Shaping a minibinder against a Sulfurimonas methyltransferase

The surface we are looking at lies on a methyltransferase from Sulfurimonas, where helices give way to loops beside a strand. It mixes hydrophobic side chains with polar and charged ones, and our candidate for covering it is a minibinder of 91 residues.

Here is the target, which may be one domain of the full protein: MKTTEFYNTKSTELIDRYDKADMSLLHNLFIKYIPLNSSVIDIGFGSGRDLQFLYDNGYDVWGIDPSSEFIKNAKNRFSDKKDHFFKTSVPFQKELLELNEKFEAVISIAVWMHFKQSKYEEVVANIVQLTKPDSSIIISYSDGKRLNDERYFEDVNLVYLIELFNSRGFTLVETIKHEDSLNRKNISWKTVIFKND

And here is the starting binder: SRRETPRERRLRRLLRELLRESGGALPPHERRAIAIGVDDPGAPNLRSSMKAIRRAFLARVRAGETGLSRRAERRVLRIIRQILRVLGASV

The two are predicted to dock like this:
């Protein structure tokens, strides 16, 4: 079962409780590491829940996602920001590489466990290209194997990811481990924050 | 546990005073940023966030939207200025 399908098949109460718990911890990290009223791009924003938090709190929100449906939803939800959402993925397509905008933060939440390590270098380069001096990169991902899981997940190679960001001037400044709020065995979550100075 | 520096102690006191004196005049996300500073006076972006809070509070004062007396508004602005002085002195 894919993570998305898991959420879709659970009761609204379980999904809501899990989402609220994870959002509180993660959203405090956004406030801590992203200057108020600055610009943020969300790589793989999905339903737009994290973008909604940032939007409601005065941030200038931007996003990319490969899903036409999520792009349409984001343009409807954030109607004064319609030109801030791009249908693409990492590694970037040509049109996003021509974007002149840089950001105080790049966030990428629950995406990296689906990347092959062979893609890390290109994706890191894409993310760094989007950053301003004195910016933050916030990445959240799950570790562990799911019981009887039909889907394949790769554990994130954090050591390699740190090396790639270090070589581009970004230092790991915090790692936070948190338990899966749906109490799935052998699943844990990490949020890692990189900063350039 | 690591000992708190005099600067950190002063900064914590001022941030707590700001939370107390401002009450509901600051929106939740601004209060959250201040509270994070209480827990970690070395938090990155605290200076930038405090500058944004001052700017927004001044706008609310000009619009008559703080819910505070003018005396209380002056106290809040004085506390914010003191915080920014401590944060700027480290630069």
């Amino acid at each position: 079962m894919k993570t998305t399908e898991f959420y879709n098949t659970k009761s609204t109460e379980l999904i809501d409780r899990y989402d609220k718990a994870d959002m509180s911890l993660l959203h405090n990290l956004f406030i801590k590491y992203i200057p108020l009223n600055s610009s943020v791009i969300d790589i793989g924003f999905g339903s737009g829940r994290d973008l909604q938090f940032l939007y409601d709190n005065g941030y200038d929100v931007w996003g990319i996602d490969p899903s036409s449906e999520f792009i349409k939803n984001a343009k409807n939800r954030f109607s004064d920001k319609k030109d801030h959402f791009f249908k693409t993925s990492v590694p970037f397509q040509k049109e996003l590489l021509e974007l002149n905008e840089k950001f105080e933060a790049v966030i990428s939440i629950a995406v990296w466990m689906h990347f092959k390590q062979s893609k890390y270098e290109e994706v890191v380069a894409n993310i760094v290209q989007l950053t301003k001096p004195d910016s933050s990169i916030i990445i959240s991902y799950s570790d562990g194997k799911r019981l009887n899981d039909e889907r394949y997940f790769e554990d994130v190679n954090l050591v390699y990811l740190i090396e790639l960001f270090n070589s581009r001037g970004f230092t790991l400044v915090e790692t936070i481990k948190h338990e899966d709020s749906l109490n799935r065995k052998n699943i844990s979550w990490k949020t890692v924050i990189f900063k350039n100075d | 546990s690591r000992r708190e520096t005099p600067r950190e102690r002063r900064l914590r006191r001022l941030l707590r005073e700001l939370l107390r004196e401002s009450g509901g005049a600051l929106p939740p996300h601004e209060r959250r940023a201040i509270a994070i500073g209480v827990d970690d006076p070395g938090a990155p972006n605290l200076r930038s966030s405090m500058k944004a809070i001052r700017r927004a509070f001044l706008a609310r004062v000009r619009a008559g939207e703080t819910g505070l007396s003018r005396r209380a508004e002056r106290r809040v602005l004085r506390i914010i200025r003191q915080i920014l002085r401590v944060l700027g002195a480290s630069v």

Every structure and outcome that follows is a model's prediction about the interface, not a laboratory measurement. Each variant is made from, and compared with, the parent sequence, meaning the best design so far. At the outset, the binder has no reliably predicted position on the target.

1. We begin with D40N and P44E in a binder loop, plus S48N in the binder's third helix. With the parent unplaced, we cannot say what Asp40, Pro44 or Ser48 touches. Together the mutations are expected to hurt. The variant has no dependable pose either, so contacts offer no explanation, and we keep the starting sequence.

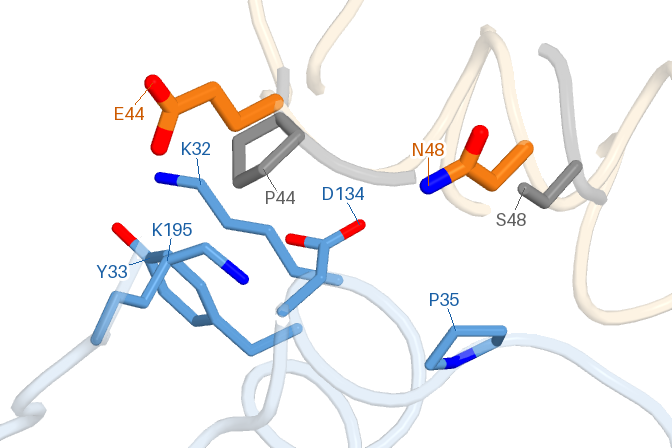
P44E and S48N near target Lys32, Tyr33, Pro35 and Asp134, with old side chains gray, new ones orange and target residues blue. Only one of the repeated predictions is pictured each time, with dashes for its possible hydrogen bonds; a bond that most other predictions lack is treated as absent in the text.

2. Next come R32M and I36L in the binder's second helix, with S49T in the third, all at positions without assignable partners. Computed binding goes down. Removing a charge and reshaping two side chains leaves the binder unplaced, and we cannot separate the effects.

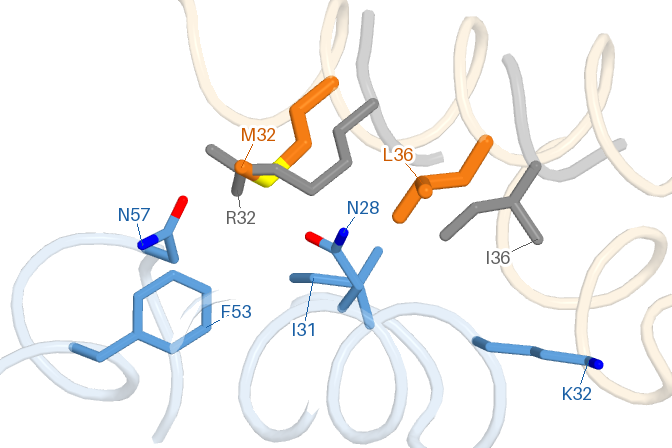
I36L and R32M, shown with target Asn28, Ile31, Lys32, Phe53 and Asn57.

3. Now A33I and S48W put bulky groups on those two helices, while P44Q removes the loop's rigid proline. Again, the old residues have no contacts we can trust. This variant is expected to be a weaker binder. No settled interface emerges to tell us why.

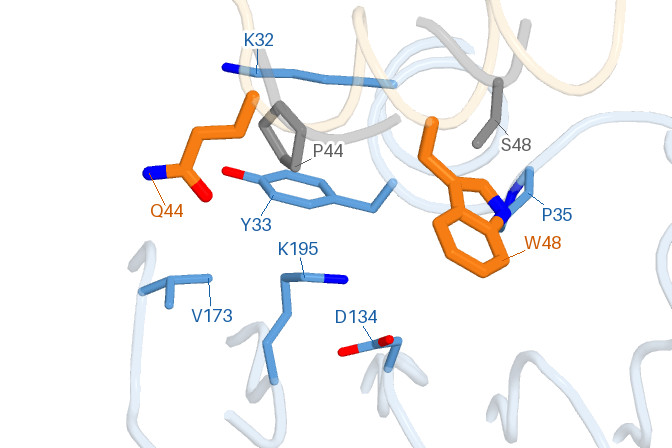
P44Q and S48W, with target residues including Lys32, Tyr33, Pro35 and Asp134.

4. I36K and P44E introduce opposite charges, and S49I trades a hydroxyl for hydrophobic bulk, still in a parent without defined contacts. The modelled interaction gets weaker. The placement remains uncertain, and so does the cause.

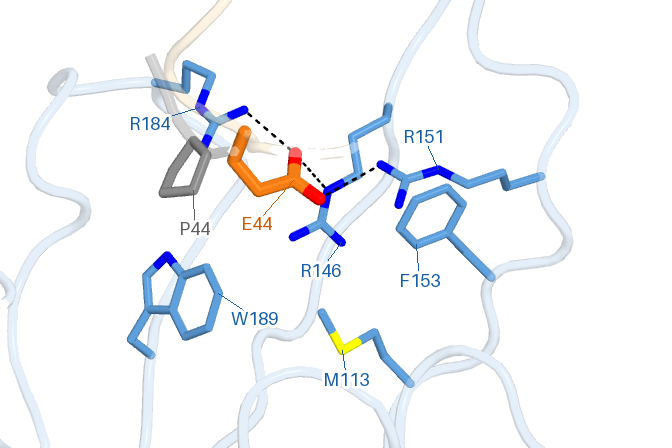
P44E, with the old binder laid onto the new pose, near target Met113, Arg146, Arg151 and Arg184.

5. I36M, on its own, exchanges a branched side chain for a more flexible one. Binder Ile36 has no established partner at this point. The mutation is predicted to diminish binding. There is no credible pose to interpret, and the starting sequence remains the parent.

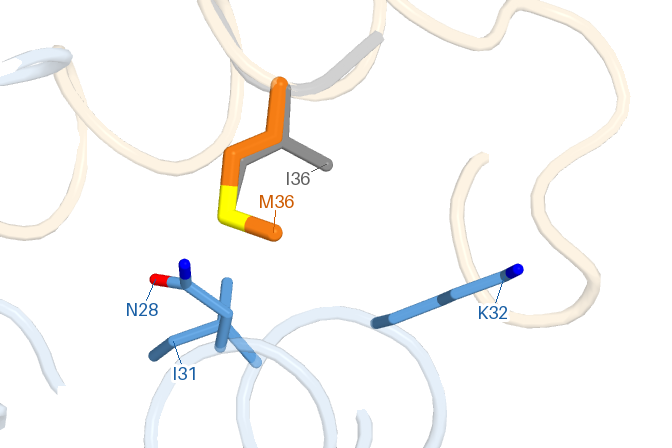
I36M, with the old binder laid onto the new pose, beside target Asn28, Ile31 and Lys32.

6. S48R replaces a small third-helix serine, with no assignable contacts, by a long, positively charged arginine. Computed binding goes up sharply, and the binder now has a well-defined pose. Its Arg48 rests against target Pro35, forms a salt bridge with Glu104 and hydrogen-bonds to the backbone of Asp134. Arginine probably suits this spot because its hydrocarbon stem can cover the proline while its tip reaches the acid. The asparagine and tryptophan tried here lack that charge, though both came with other mutations. We carry S48R forward.

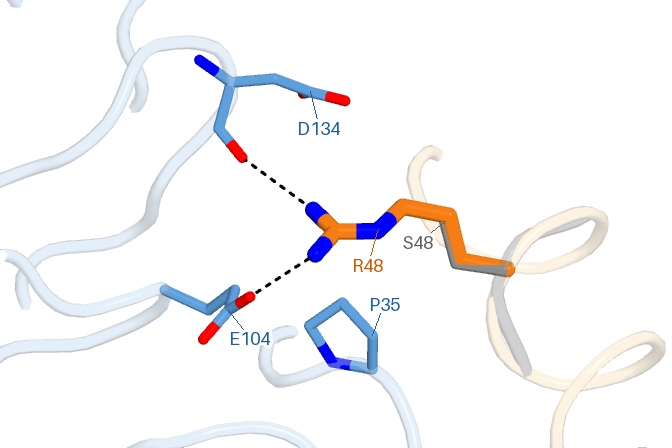
S48R, with the old binder laid onto the new pose, alongside target Pro35, Glu104 and Asp134.

7. R31A trims an arginine in the binder's second helix that makes no consistent contact with the target. This is expected to hurt. The pose shifts, with binder Ala31 meeting target Tyr18 and binder His29 picking up target Leu36. Perhaps the arginine helps set the orientation indirectly; in any case, new contacts need not mean a better design. We keep Arg31.

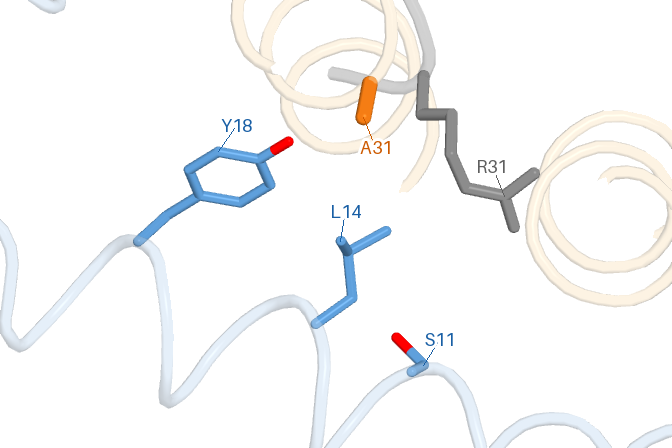
R31A, shown with target Ser11, Leu14 and Tyr18.

8. I36V takes one carbon off binder Ile36, which lies against target Ile31 and Lys32. The modelled interaction gets weaker. Valine keeps the same partners, and the differences turn up elsewhere: binder Arg32 gains target Phe53, binder Pro44 gains target Lys32, and binder His29 loses its hydrogen bonds to target Asn57. That rearrangement may be unfavorable in this particular parent, but the local contacts do not explain the result. The parent sequence is unchanged.

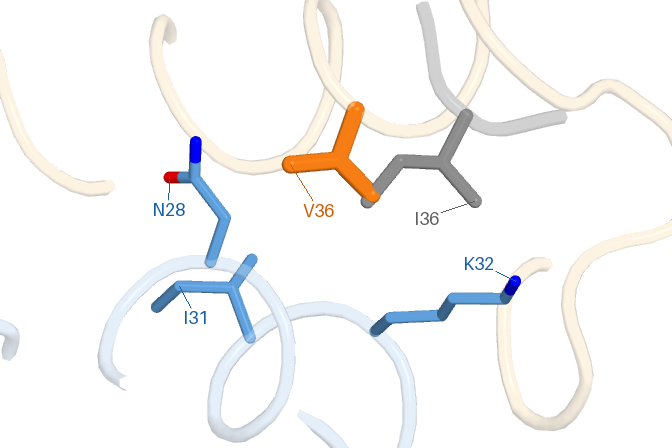
I36V beside target Asn28, Ile31 and Lys32.

9. Consider E21A, R32L and N45S together. Binder Glu21, in the first helix, has no steady partner, and Arg32 touches target Ile31. Binder Asn45, in the third helix, sits against target Pro35 and hydrogen-bonds to the backbone of Lys32 and Tyr33. The combination is predicted to boost binding greatly. Ser45 hydrogen-bonds to the backbone of target Ile31 and Lys32, including a main-chain to main-chain bond with Lys32, and nestles against Tyr33, Ile34 and Pro35. Leu32 still covers target Ile31, while Ala21 stays out of contact. Elsewhere, binder His29, Ile36 and Ala43 gain target Leu36, Asn28 and Lys32, respectively; His29 gives up its hydrogen bonds to target Asn57, and binder Ala52 leaves target Asn37. Plausibly the small serine lets the backbones approach more closely, and leucine better matches a hydrophobic neighbor, but no mutation can take sole credit. All three enter the parent sequence.

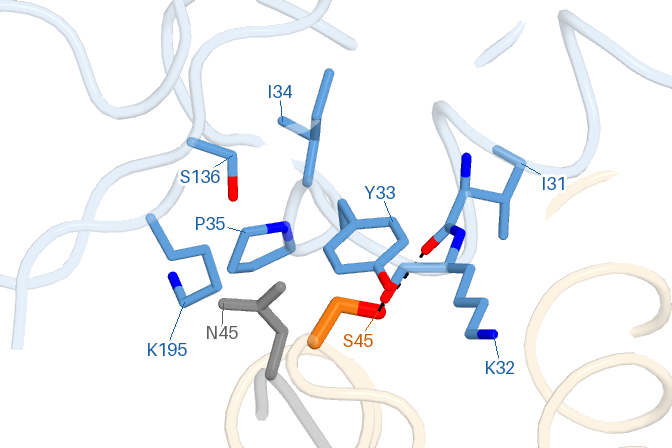
N45S, with target residues including Ile31, Lys32, Tyr33, Ile34 and Pro35.

10. H29L, L32T and I36D run along one face of the binder's second helix. His29 touches target Leu36 and Asn57, Leu32 touches target Ile31, and Ile36 spans target Asn28, Ile31 and Lys32. Computed binding drops steeply, and the binder can no longer be placed reliably. A likely cost is setting polar threonine and charged aspartate against target Ile31, although H29L may contribute too. None is retained.

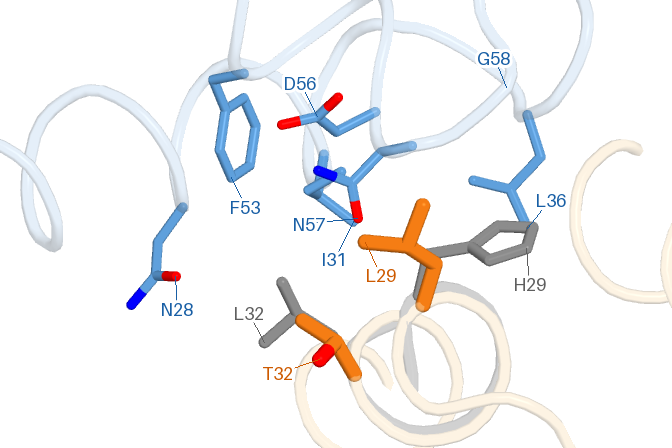
H29L and L32T, with the variant laid onto the parent's pose, near target Ile31, Leu36, Phe53 and Asn57.

11. E30D keeps the negative charge and shortens a second-helix side chain that only grazes target Leu36. The variant is expected to be a much weaker binder. Asp30 still brushes that leucine, while neighboring binder His29 loses contact with it. Aspartate is generally less comfortable in a helix than glutamate, which may matter, but the contacts do not account for so large an effect. Glu30 stays.

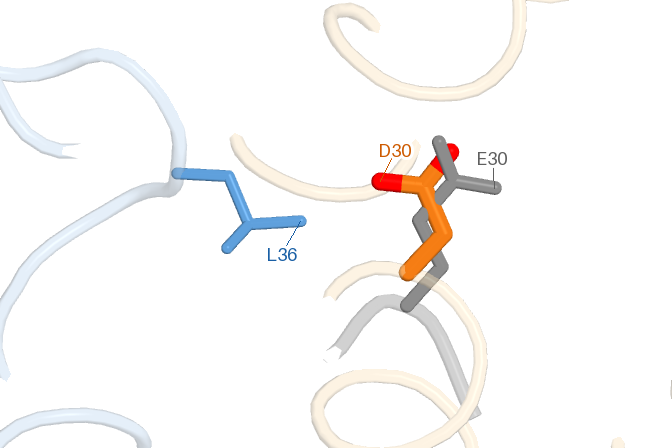
E30D next to target Leu36.

12. Now take I36G, P44G and S45I. Binder Ile36 lies along target Asn28, Ile31 and Lys32; Pro44 meets target Lys32, Tyr33 and Lys195; and Ser45 bonds to the target backbone at Ile31 and Lys32. The modelled interaction gets far weaker, with no dependable pose. The glycines probably sacrifice packing and rigidity, while isoleucine lacks the hydroxyl and may crowd the backbone. We set this variant aside.

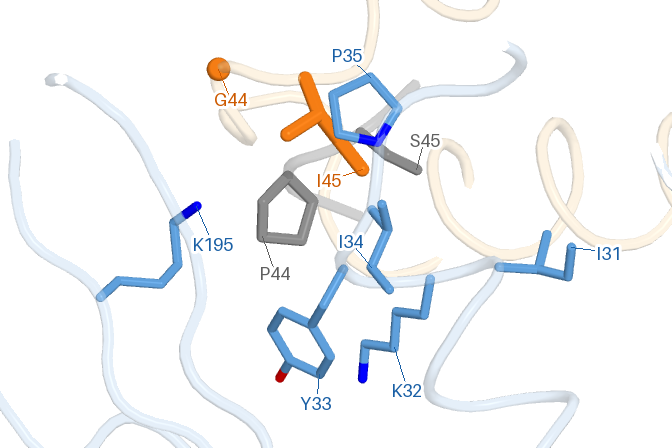
S45I and P44G, shown with target Ile31 through Pro35 and Lys195.

13. I53Q puts a polar amide in the binder's third helix, where Ile53 leans on target Leu36. It is predicted to diminish binding. Gln53 still reaches the leucine, but binder His29 no longer does. Glutamine is presumably a poorer companion for a purely hydrocarbon side chain, and we keep isoleucine.

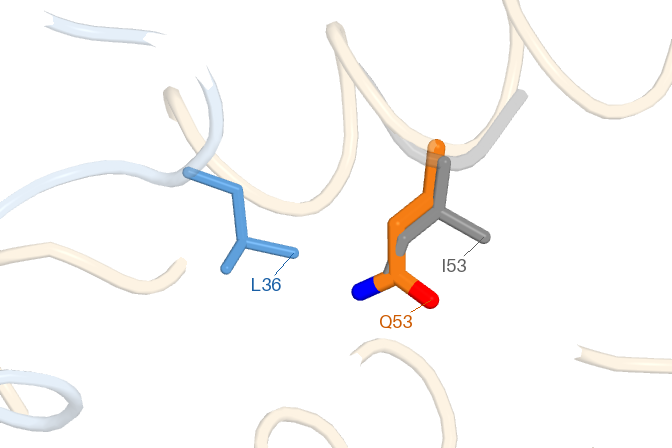
I53Q beside target Leu36.

14. Next we have L32F, P44V and S49I. Binder Leu32 covers target Ile31, Pro44 rests on target Lys32, Tyr33 and Lys195, and Ser49 both touches target Leu36 and hydrogen-bonds to its backbone. These mutations are expected to hurt badly, and the pose becomes uncertain. Isoleucine's side chain cannot hydrogen-bond, though the larger phenylalanine or the missing proline could equally be responsible. The parent sequence stands.

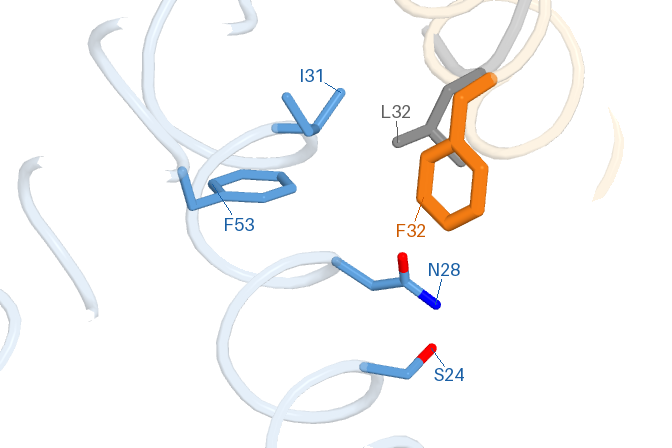
L32F, with the variant laid onto the parent's pose, near target Ser24, Asn28, Ile31 and Phe53.

15. L32F, P44L and S49H revisit those positions, replacing the same leucine on target Ile31, the proline by target Tyr33 and the serine bonded to target Leu36. Computed binding falls a long way, again without a trustworthy pose. Histidine can hydrogen-bond, but may be too large here. Since this variant and the previous one share L32F and both remove Pro44, we cannot pin the loss on position 49. Nothing carries forward.

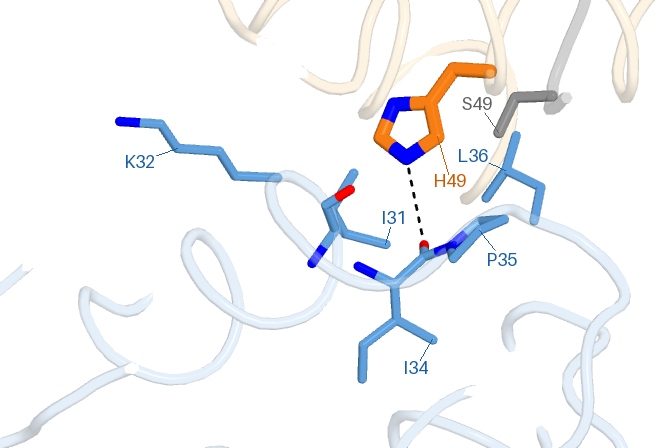
S49H, shown with target Ile31, Lys32, Ile34, Pro35 and Leu36.

16. I36Q, P44D and S45W change the binder residues around target Lys32, where Ile36 and Pro44 supply packing and Ser45 bonds to the backbone. The result is expected to be a far weaker binder, and it has no settled placement. Tryptophan, like isoleucine before it, may not fit where serine does, and the two polar replacements could erode the surrounding packing. We stay with the parent.

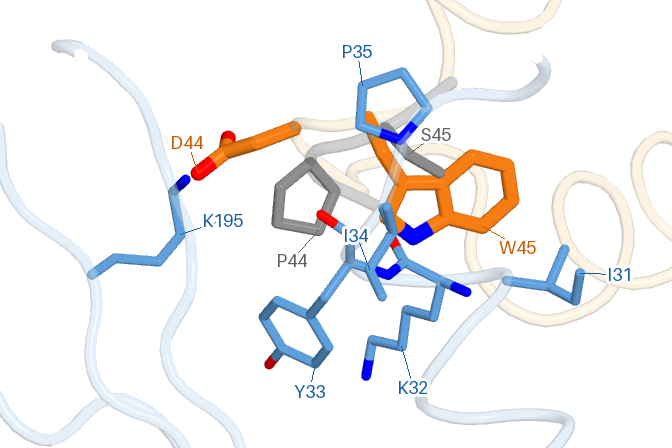
S45W and P44D, with the variant laid onto the parent's pose, near target Ile31 through Pro35 and Lys195.

17. Here the mutations are H29N, I36V and G42N. Binder His29 touches target Leu36 and Asn57, Ile36 touches target Asn28, Ile31 and Lys32, and the loop's Gly42 has no regular partner. The modelled interaction gets stronger. Asn29 leaves target Leu36 but stays against Asn57 and hydrogen-bonds to its backbone. Val36 keeps target Ile31 and Lys32 while losing Asn28, and Asn42 makes no steady contact. The new hydrogen bond is a plausible contributor, though it is not tested separately. Notice that I36V alone is expected to hurt in an earlier parent, so here it may be tolerated or simply outweighed. We keep all three.

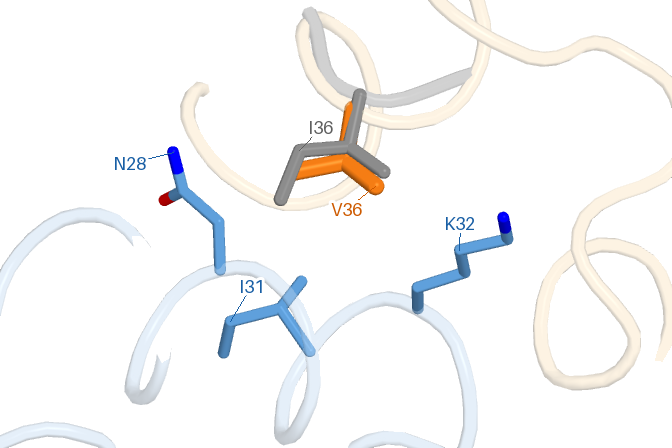
I36V, shown with target Asn28, Ile31 and Lys32.

That variant is the best overall, and it is expected to be a much stronger binder than the start, with a confidently predicted interface. It carries E21A, H29N, R32L, I36V, G42N, N45S and S48R.

Here is its sequence: SRRETPRERRLRRLLRELLRASGGALPPNERLAIAVGVDDPNAPSLRRSMKAIRRAFLARVRAGETGLSRRAERRVLRIIRQILRVLGASV

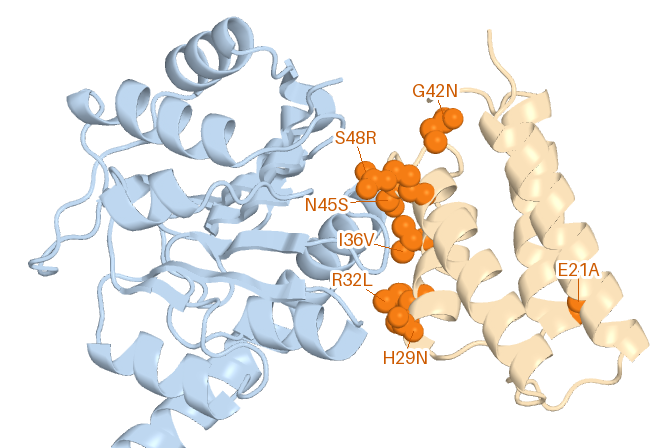
The whole final complex, with the target pale blue, the binder pale orange and side chains that differ from the start as orange spheres.

So what does this target want? The clearest prediction favors arginine at binder position 48, lying across target Pro35 and, in the final design, forming salt bridges with Glu104 and Asp134. The predictions also favor small serines at binder positions 45 and 49, bonding to the target backbone at Ile31, Lys32 and Leu36, although that evidence comes from combined mutations. Binder Asn29 plays a similar role at target Asn57.

Around these polar contacts, the favored design uses modest hydrophobic side chains: Leu32 and Val36 against target Ile31, and Ala33 and Ile53 against target Leu36. In the binder loop, Pro44 covers target Lys32, Tyr33 and Lys195, while Asp40 pairs with the charge of that same Lys32.

The predictions argue against variants that put bulk at binder positions 45 or 49, replace Pro44, or make the hydrophobic positions 32, 36 and 53 polar. They also favor leaving binder Glu30 and Arg31 alone, however little those residues appear to touch.